Swapping interface residues in a nanobody against a Polynucleobacter lipoprotein

The target was the major membrane immunogen, a membrane-anchored lipoprotein from Polynucleobacter.

Target sequence, possibly a single domain: MNKYTILIMLFSTCLIAACSKSDNTKLSAEKSLELSKKCSDQSIIAFKQLGFKVGTTDFYENHYNNKLNKCFILIQSPIATASANKQLIDAFELKSYAYWEVRFDNKKLENAFQVCEITIPNEPKKLCKSADDFDKFVSAYMNE

Starting nanobody, numbered sequentially: EVQLVESGGGLVQAGGSLRLSCVASGIDISDHWLAWYRQPPGNERDWVATISDKITVYADSVKGRFTVSRDNAKNTLYLQMNSLEPEDTATYYCWDFDTVIWGQGTLVTVSS

Predicted starting complex, target first:
Amino acid sequence: MNKYTILIMLFSTCLIAACSKSDNTKLSAEKSLELSKKCSDQSIIAFKQLGFKVGTTDFYENHYNNKLNKCFILIQSPIATASANKQLIDAFELKSYAYWEVRFDNKKLENAFQVCEITIPNEPKKLCKSADDFDKFVSAYMNE
Amino acid sequence: EVQLVESGGGLVQAGGSLRLSCVASGIDISDHWLAWYRQPPGNERDWVATISDKITVYADSVKGRFTVSRDNAKNTLYLQMNSLEPEDTATYYCWDFDTVIWGQGTLVTVSS
């Protein structure tokens, strides 16, 4: 169990009446586990719906973000021949939040280039500068 | 100055082993996606292996014979090559996907 599950339990809300901190924390932990299981189940579905196959070099991580109340899938395609990329996607709505890619030509690696985009739904597209910027942006979604 | 420098190449008999090193300077390659490529004489570069903090993947032609690893404390990527065949003769390059740089290469010659 990771540190973010404990943090999420501390920020759980009681709807109307003052609840004991102990009871609220227990309900938040059980709810968080349920949401994490649902997110895991949906992430496999999303991975396949997006055209990826289990058992290839492509892989993913999933995380239920309690602050945003959304399930995220981070898909990583390390390479077979011509590109490597990472994509942060809402696993239920299949909407992209961020995209990073290096495209290259095996014959001319000096012609390689990268793309780094932040694509939060209903916001203007932004460019990030590097893989490090992409990873920092993604960390807010995948670790909180 | 940002650099990747390969070393450890040389002449080796078929069936032998070599260990290649790629030392990074000017950048911290911890948690980077790193790869080995090779270019046989007169041929195109071929992908050999990729390593991240999560997975390691290999080309079918080297699977079981080559092992990629890294030592983050030394900022170094390694390629252990065992059971070498003449077809493994190539210049070997390390590549950093995160910064889009590669080294100068190190020549491996495998004689029969």

All structures and effects on binding were predicted by a model rather than measured.

The first mutant swapped I to L at position 55 and F to N at position 97, and predicted affinity fell sharply. In the starting nanobody, I55 lay against target F59, and F97 against target A84 and W100. The mutant could not be placed reliably. Trading an aromatic ring for a small amide may have cost hydrophobic contact, though either swap could have been responsible. The starting design remained the incumbent, the best so far.

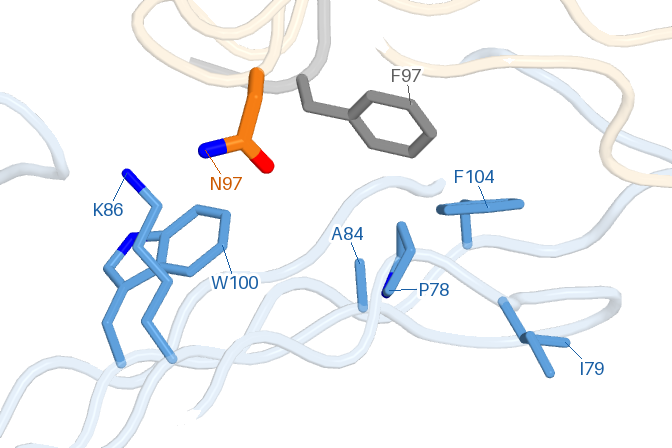
F to N at position 97, with the old side chain gray, the new one orange, and target residues including A84 and W100 blue. Only one of the repeated predictions is pictured each time, with dashes for its possible hydrogen bonds; the text follows the consensus of the predictions, so the two can differ.

Swapping W to Y at position 95 and D to H at position 98 left predicted binding about level, and the incumbent stayed. Binder W95 had touched target V102, L109 and A112, whereas tyrosine met F104 instead. Binder H98 still touched target A131 but no longer put a negative charge near D135. A gain and a loss may have cancelled.

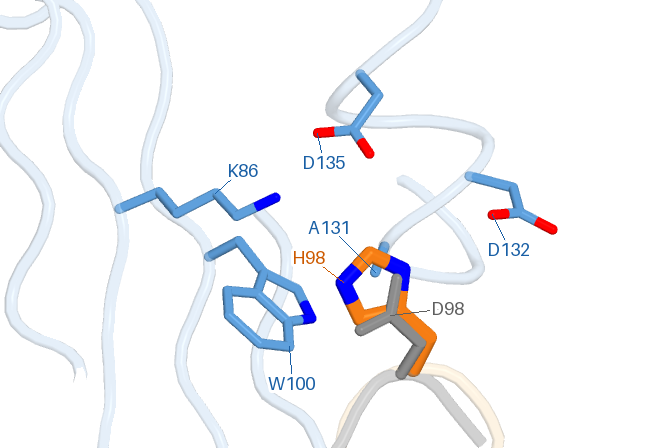
D to H at position 98, near target A131 and D135.

With T to V at position 50 and K to R at position 54, the predicted effect was roughly neutral, and neither swap was kept. Binder position 50 exchanged target P78 for neighboring I79. Arginine preserved the salt bridge to target E61, suggesting that either positive side chain could serve.

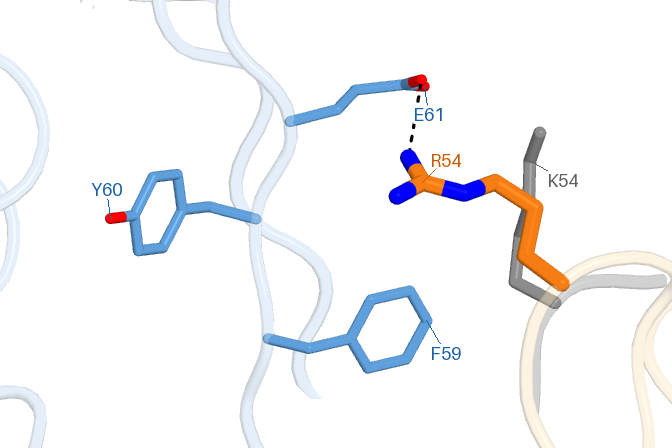
K to R at position 54, beside target F59 and E61.

The next mutant combined H to R at position 32, F to M at position 97 and V to Y at position 100. It underperformed badly in silico and gave no dependable binding geometry. Binder H32 had lacked a stable contact, while V100 had sat against target V102, A112 and Q114. Tyrosine may have fitted poorly there, and methionine removed the ring beside target W100.

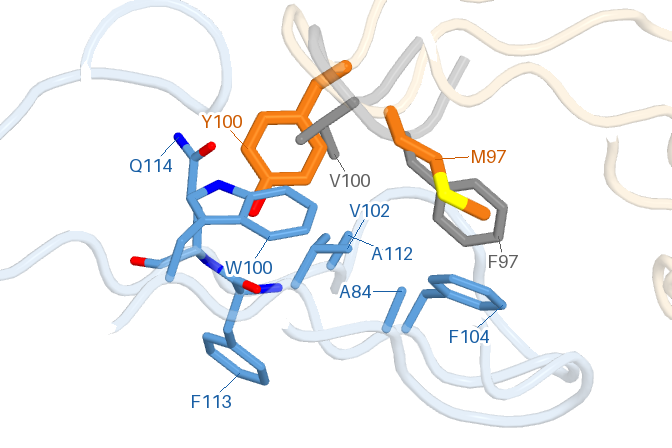
V to Y at position 100 and F to M at position 97, with target W100, V102 and A112.

Predicted binding was weaker after D to G at position 98 and V to T at position 100. The new contacts were uncertain. Glycine could have loosened the binder's CDR3 loop, and threonine, though shaped like valine, would have brought a hydroxyl toward nonpolar target V102 and A112.

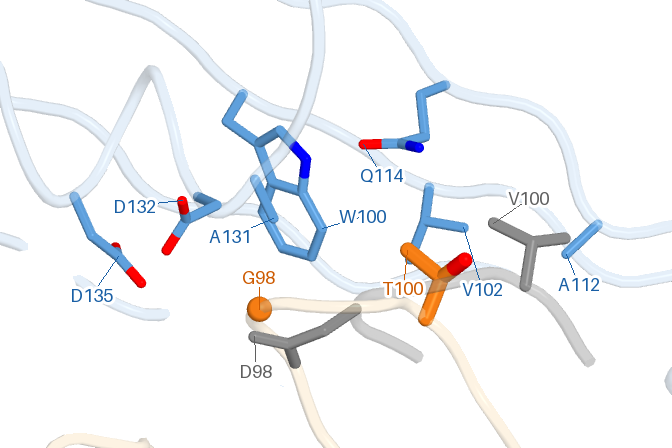
V to T at position 100 and D to G at position 98, with target V102, A112 and A131.

Changing W to R at position 33, D to N at position 98 and V to L at position 100 had a strongly negative predicted effect. Binder W33 had spread across target Q76, S77, P78, N85, K86 and W100, a surface that flexible, charged arginine would probably cover poorly. With no trustworthy model of the complex, that remained an inference, and the other swaps could not be judged separately.

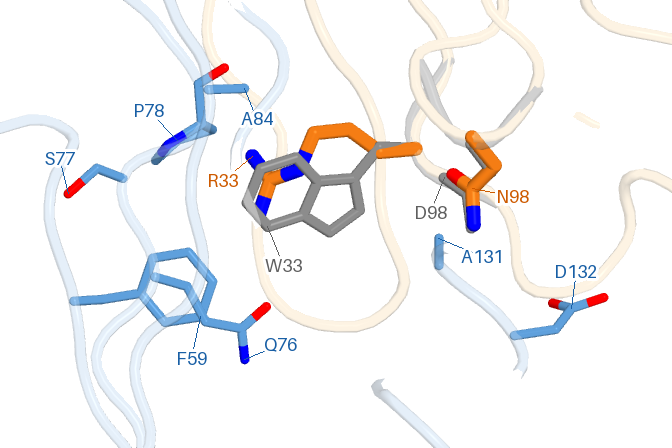
W to R at position 33 and D to N at position 98, overlaid on the incumbent's pose near target Q76, P78 and A131.

A mutant carrying W to F at position 33, F to N at position 97 and V to A at position 100 fell far below the incumbent in predicted affinity. Its placement was unresolved. Every swap shrank a hydrophobic side chain, plausibly leaving target P78, W100 and V102 less well covered.

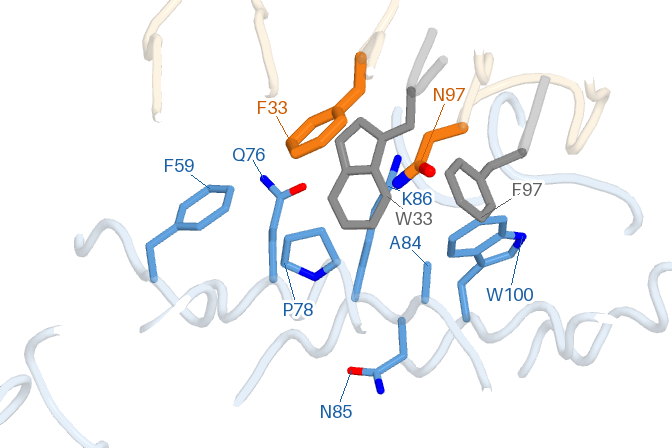
W to F at position 33 and F to N at position 97, with target P78, A84 and W100.

In CDR2, K to Y at position 54, I to M at position 55 and V to Q at position 57 together underperformed in silico. The old residues had met target E61, F59 and T57, respectively. No clear arrangement emerged for the new ones, but tyrosine could not have supplied lysine's salt bridge.

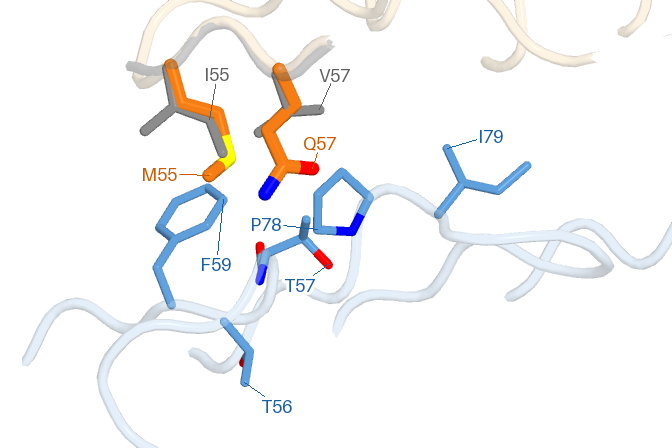
V to Q at position 57 and I to M at position 55, overlaid on the incumbent's pose near target T57 and F59.

After D to N at position 53, V to I at position 57 and V to L at position 100, predicted affinity rose sharply, and this mutant became the incumbent. Binder I57 kept target T57 and reached P78, while binder L100 added target F113 to valine's contacts. Binder N53 grazed target F59, E61 and Q76, where aspartate had made no lasting contact. Binder Y37 also left target F104 for L109 and a hydrogen bond with N106. Slightly larger aliphatic side chains probably filled spare room, and shedding a negative charge near target E61 may have helped.

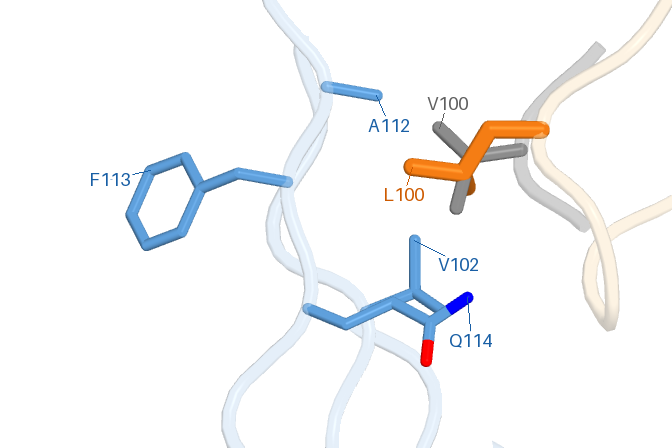
V to L at position 100, among target V102, A112, F113 and Q114.

On this background, S to K at position 52, F to Y at position 97 and D to F at position 98 made predicted binding much weaker. Binder S52 had skimmed target F59, binder F97 had met target A84 and F104, and the backbone of binder D98 had hydrogen-bonded to target Q114. The mutant found no convincing fit, perhaps because lysine or the added hydroxyl lacked room.

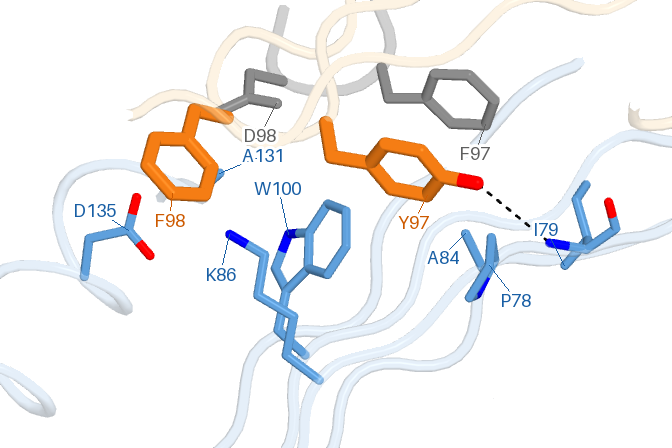
F to Y at position 97 and D to F at position 98, with target A84, W100 and D135.

The modelled interface improved with I to V at position 55 and D to N at position 98, and both were carried forward. The smaller V55 retained target F59 but gave up T57 and P78, and a salt bridge from binder E44 to target K107 disappeared. Binder N98 kept the contact with target A131 and the backbone hydrogen bond to Q114. Relief of repulsion from target D135 plausibly outweighed the losses, although earlier mutants had removed that charge alongside other swaps without a net gain.

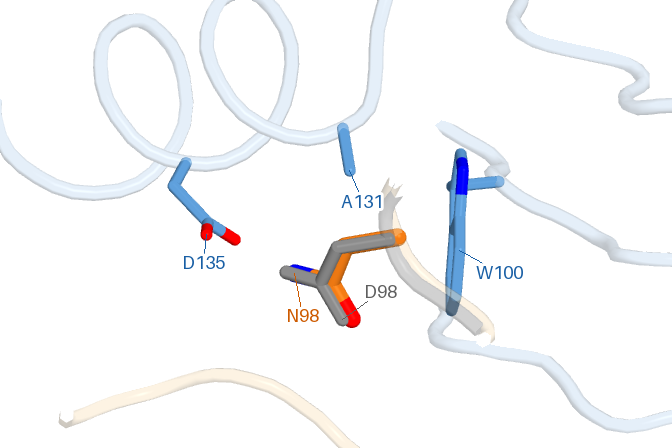
D to N at position 98, near target W100, A131 and D135.

Next came T to S at position 50, I to L at position 57 and L to E at position 100, and predicted affinity dropped steeply. The new contacts could not be established. Glutamate probably paid a penalty for bringing charge to target V102, A112 and F113, while leucine may not have reproduced isoleucine's fit against target T57, P78 and I79.

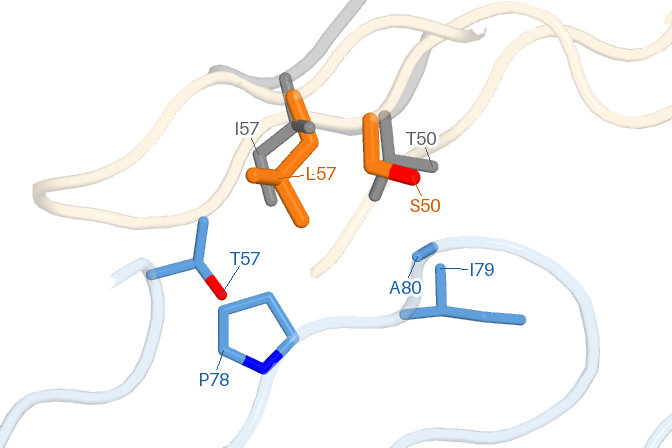
I to L at position 57 and T to S at position 50, with target T57, P78 and I79.

With N to G at position 53, W to N at position 95 and L to M at position 100, the modelled interface deteriorated severely. Glycine lost target F59, and methionine lost target F113. Binder W95 had covered target F104, L109 and A112, but asparagine only brushed F104. The nanobody shifted and its Y37 lost the hydrogen bond to target N106, suggesting that the replaced side chains had helped set its orientation.

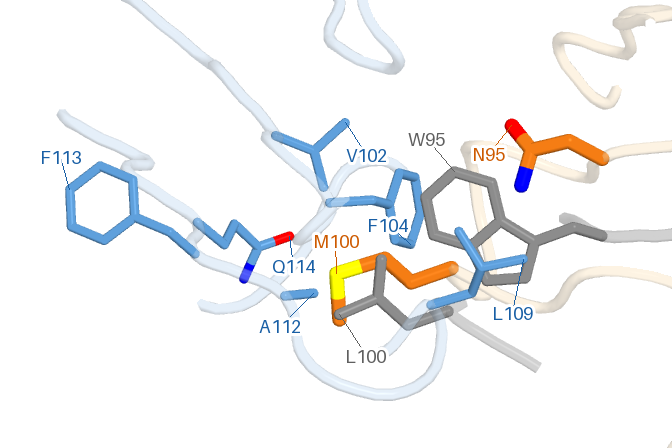
L to M at position 100 and W to N at position 95, with target F104, L109 and F113.

A mutant with D to N at position 31, S to A at position 52 and N to Y at position 98 outperformed the incumbent in silico and replaced it. Binder Y98 preserved asparagine's contacts, lay against target K86, W100 and D135, and hydrogen-bonded to K86 and D135. A ring tipped with a hydroxyl seemed well suited to this partly aromatic, partly charged patch, although its contribution was not isolated. Binder position 31, previously without a steady partner and now uncharged, lightly touched target D132 and D135. Binder A52 stayed on target P78, and binder N53 gained a hydrogen bond to target Q76.

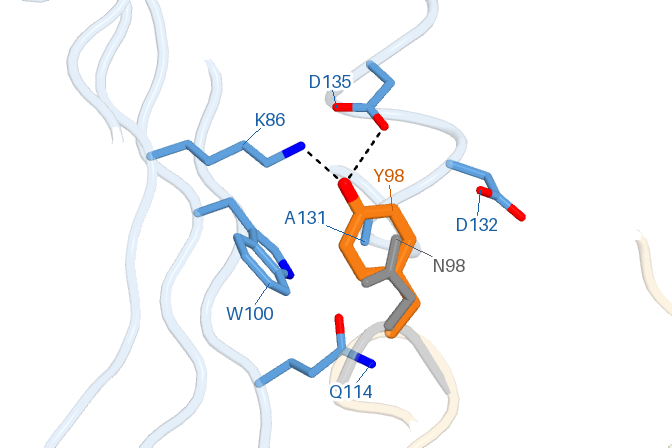
N to Y at position 98, among target K86, W100, A131 and D135.

The predicted effect of A to I at position 52, I to T at position 57 and L to F at position 100 was strongly negative. Isoleucine added target F59 and phenylalanine kept all of leucine's partners, but threonine lost target P78. Binder W33 also parted from target S77 and P78, and binder W95 from target F104. Added bulk may have nudged these tryptophans away.

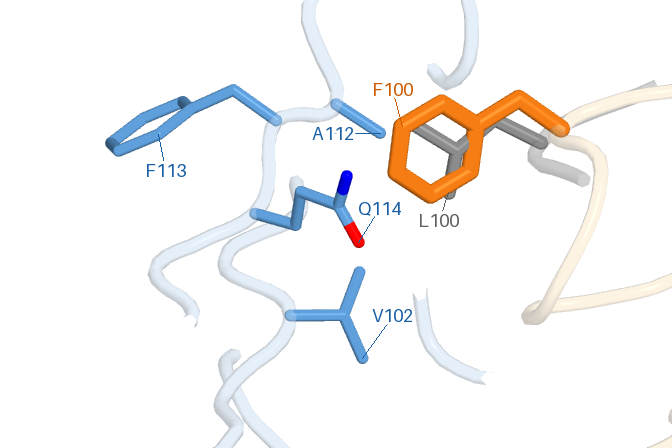
L to F at position 100, with target V102, A112, F113 and Q114.

Swapping T to I at position 50, W to F at position 95 and L to Y at position 100 weakened predicted binding. Isoleucine reached target I79, but phenylalanine held only target F104, giving up V102, L109 and A112. Tyrosine hydrogen-bonded to target Q114 while losing A112 and F113, and binder Y37 let go of target N106. The new hydrogen bond apparently did not repay the lost contacts.

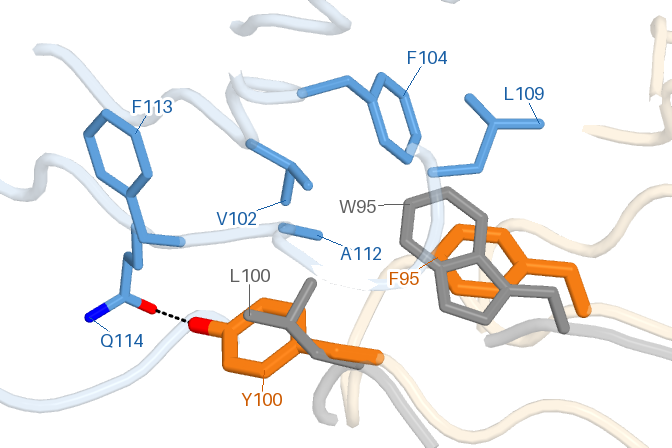
L to Y at position 100 and W to F at position 95, with target F104, A112 and Q114.

The best design overall carried D to N at positions 31 and 53, S to A at position 52, I to V at position 55, V to I at position 57, D to Y at position 98 and V to L at position 100. Its interface was modelled with confidence, and its predicted binding was far stronger than at the start.

Final sequence: EVQLVESGGGLVQAGGSLRLSCVASGIDISNHWLAWYRQPPGNERDWVATIANKVTIYADSVKGRFTVSRDNAKNTLYLQMNSLEPEDTATYYCWDFYTLIWGQGTLVTVSS

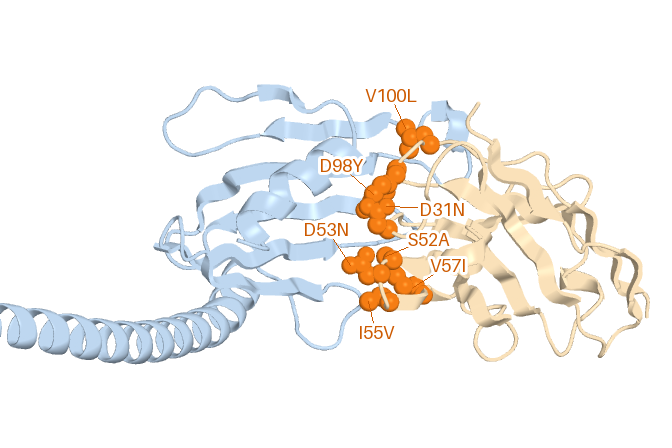
The final complex, with the target pale blue, the binder pale orange and side chains that differ from the start as orange spheres.

The predictions favored a binder with an aromatic core: W33 across the target surface around P78 and K86, W95 on target V102, F104 and L109, and F97 by target A84. Around it they preferred medium aliphatic side chains, with L100 reaching target F113 and I57 reaching target P78, and smaller ones at positions 52 and 55. Near the target's acidic E61, D132 and D135, they favored neutral polar residues over aspartate, namely binder N53, N31 and Y98. The framework contributed too, with Y37 hydrogen-bonded to target N106 and D46 paired with target K107.

The predictions disfavored mutants that replaced binder W33 or F97, removed the ring at position 95, enlarged position 52, or put a tiny, polar, charged or aromatic residue at position 100. Because swaps always came in groups, each preference was an inference, and leucine at position 100 showed that a swap from a poorly performing mutant could still belong in the best design.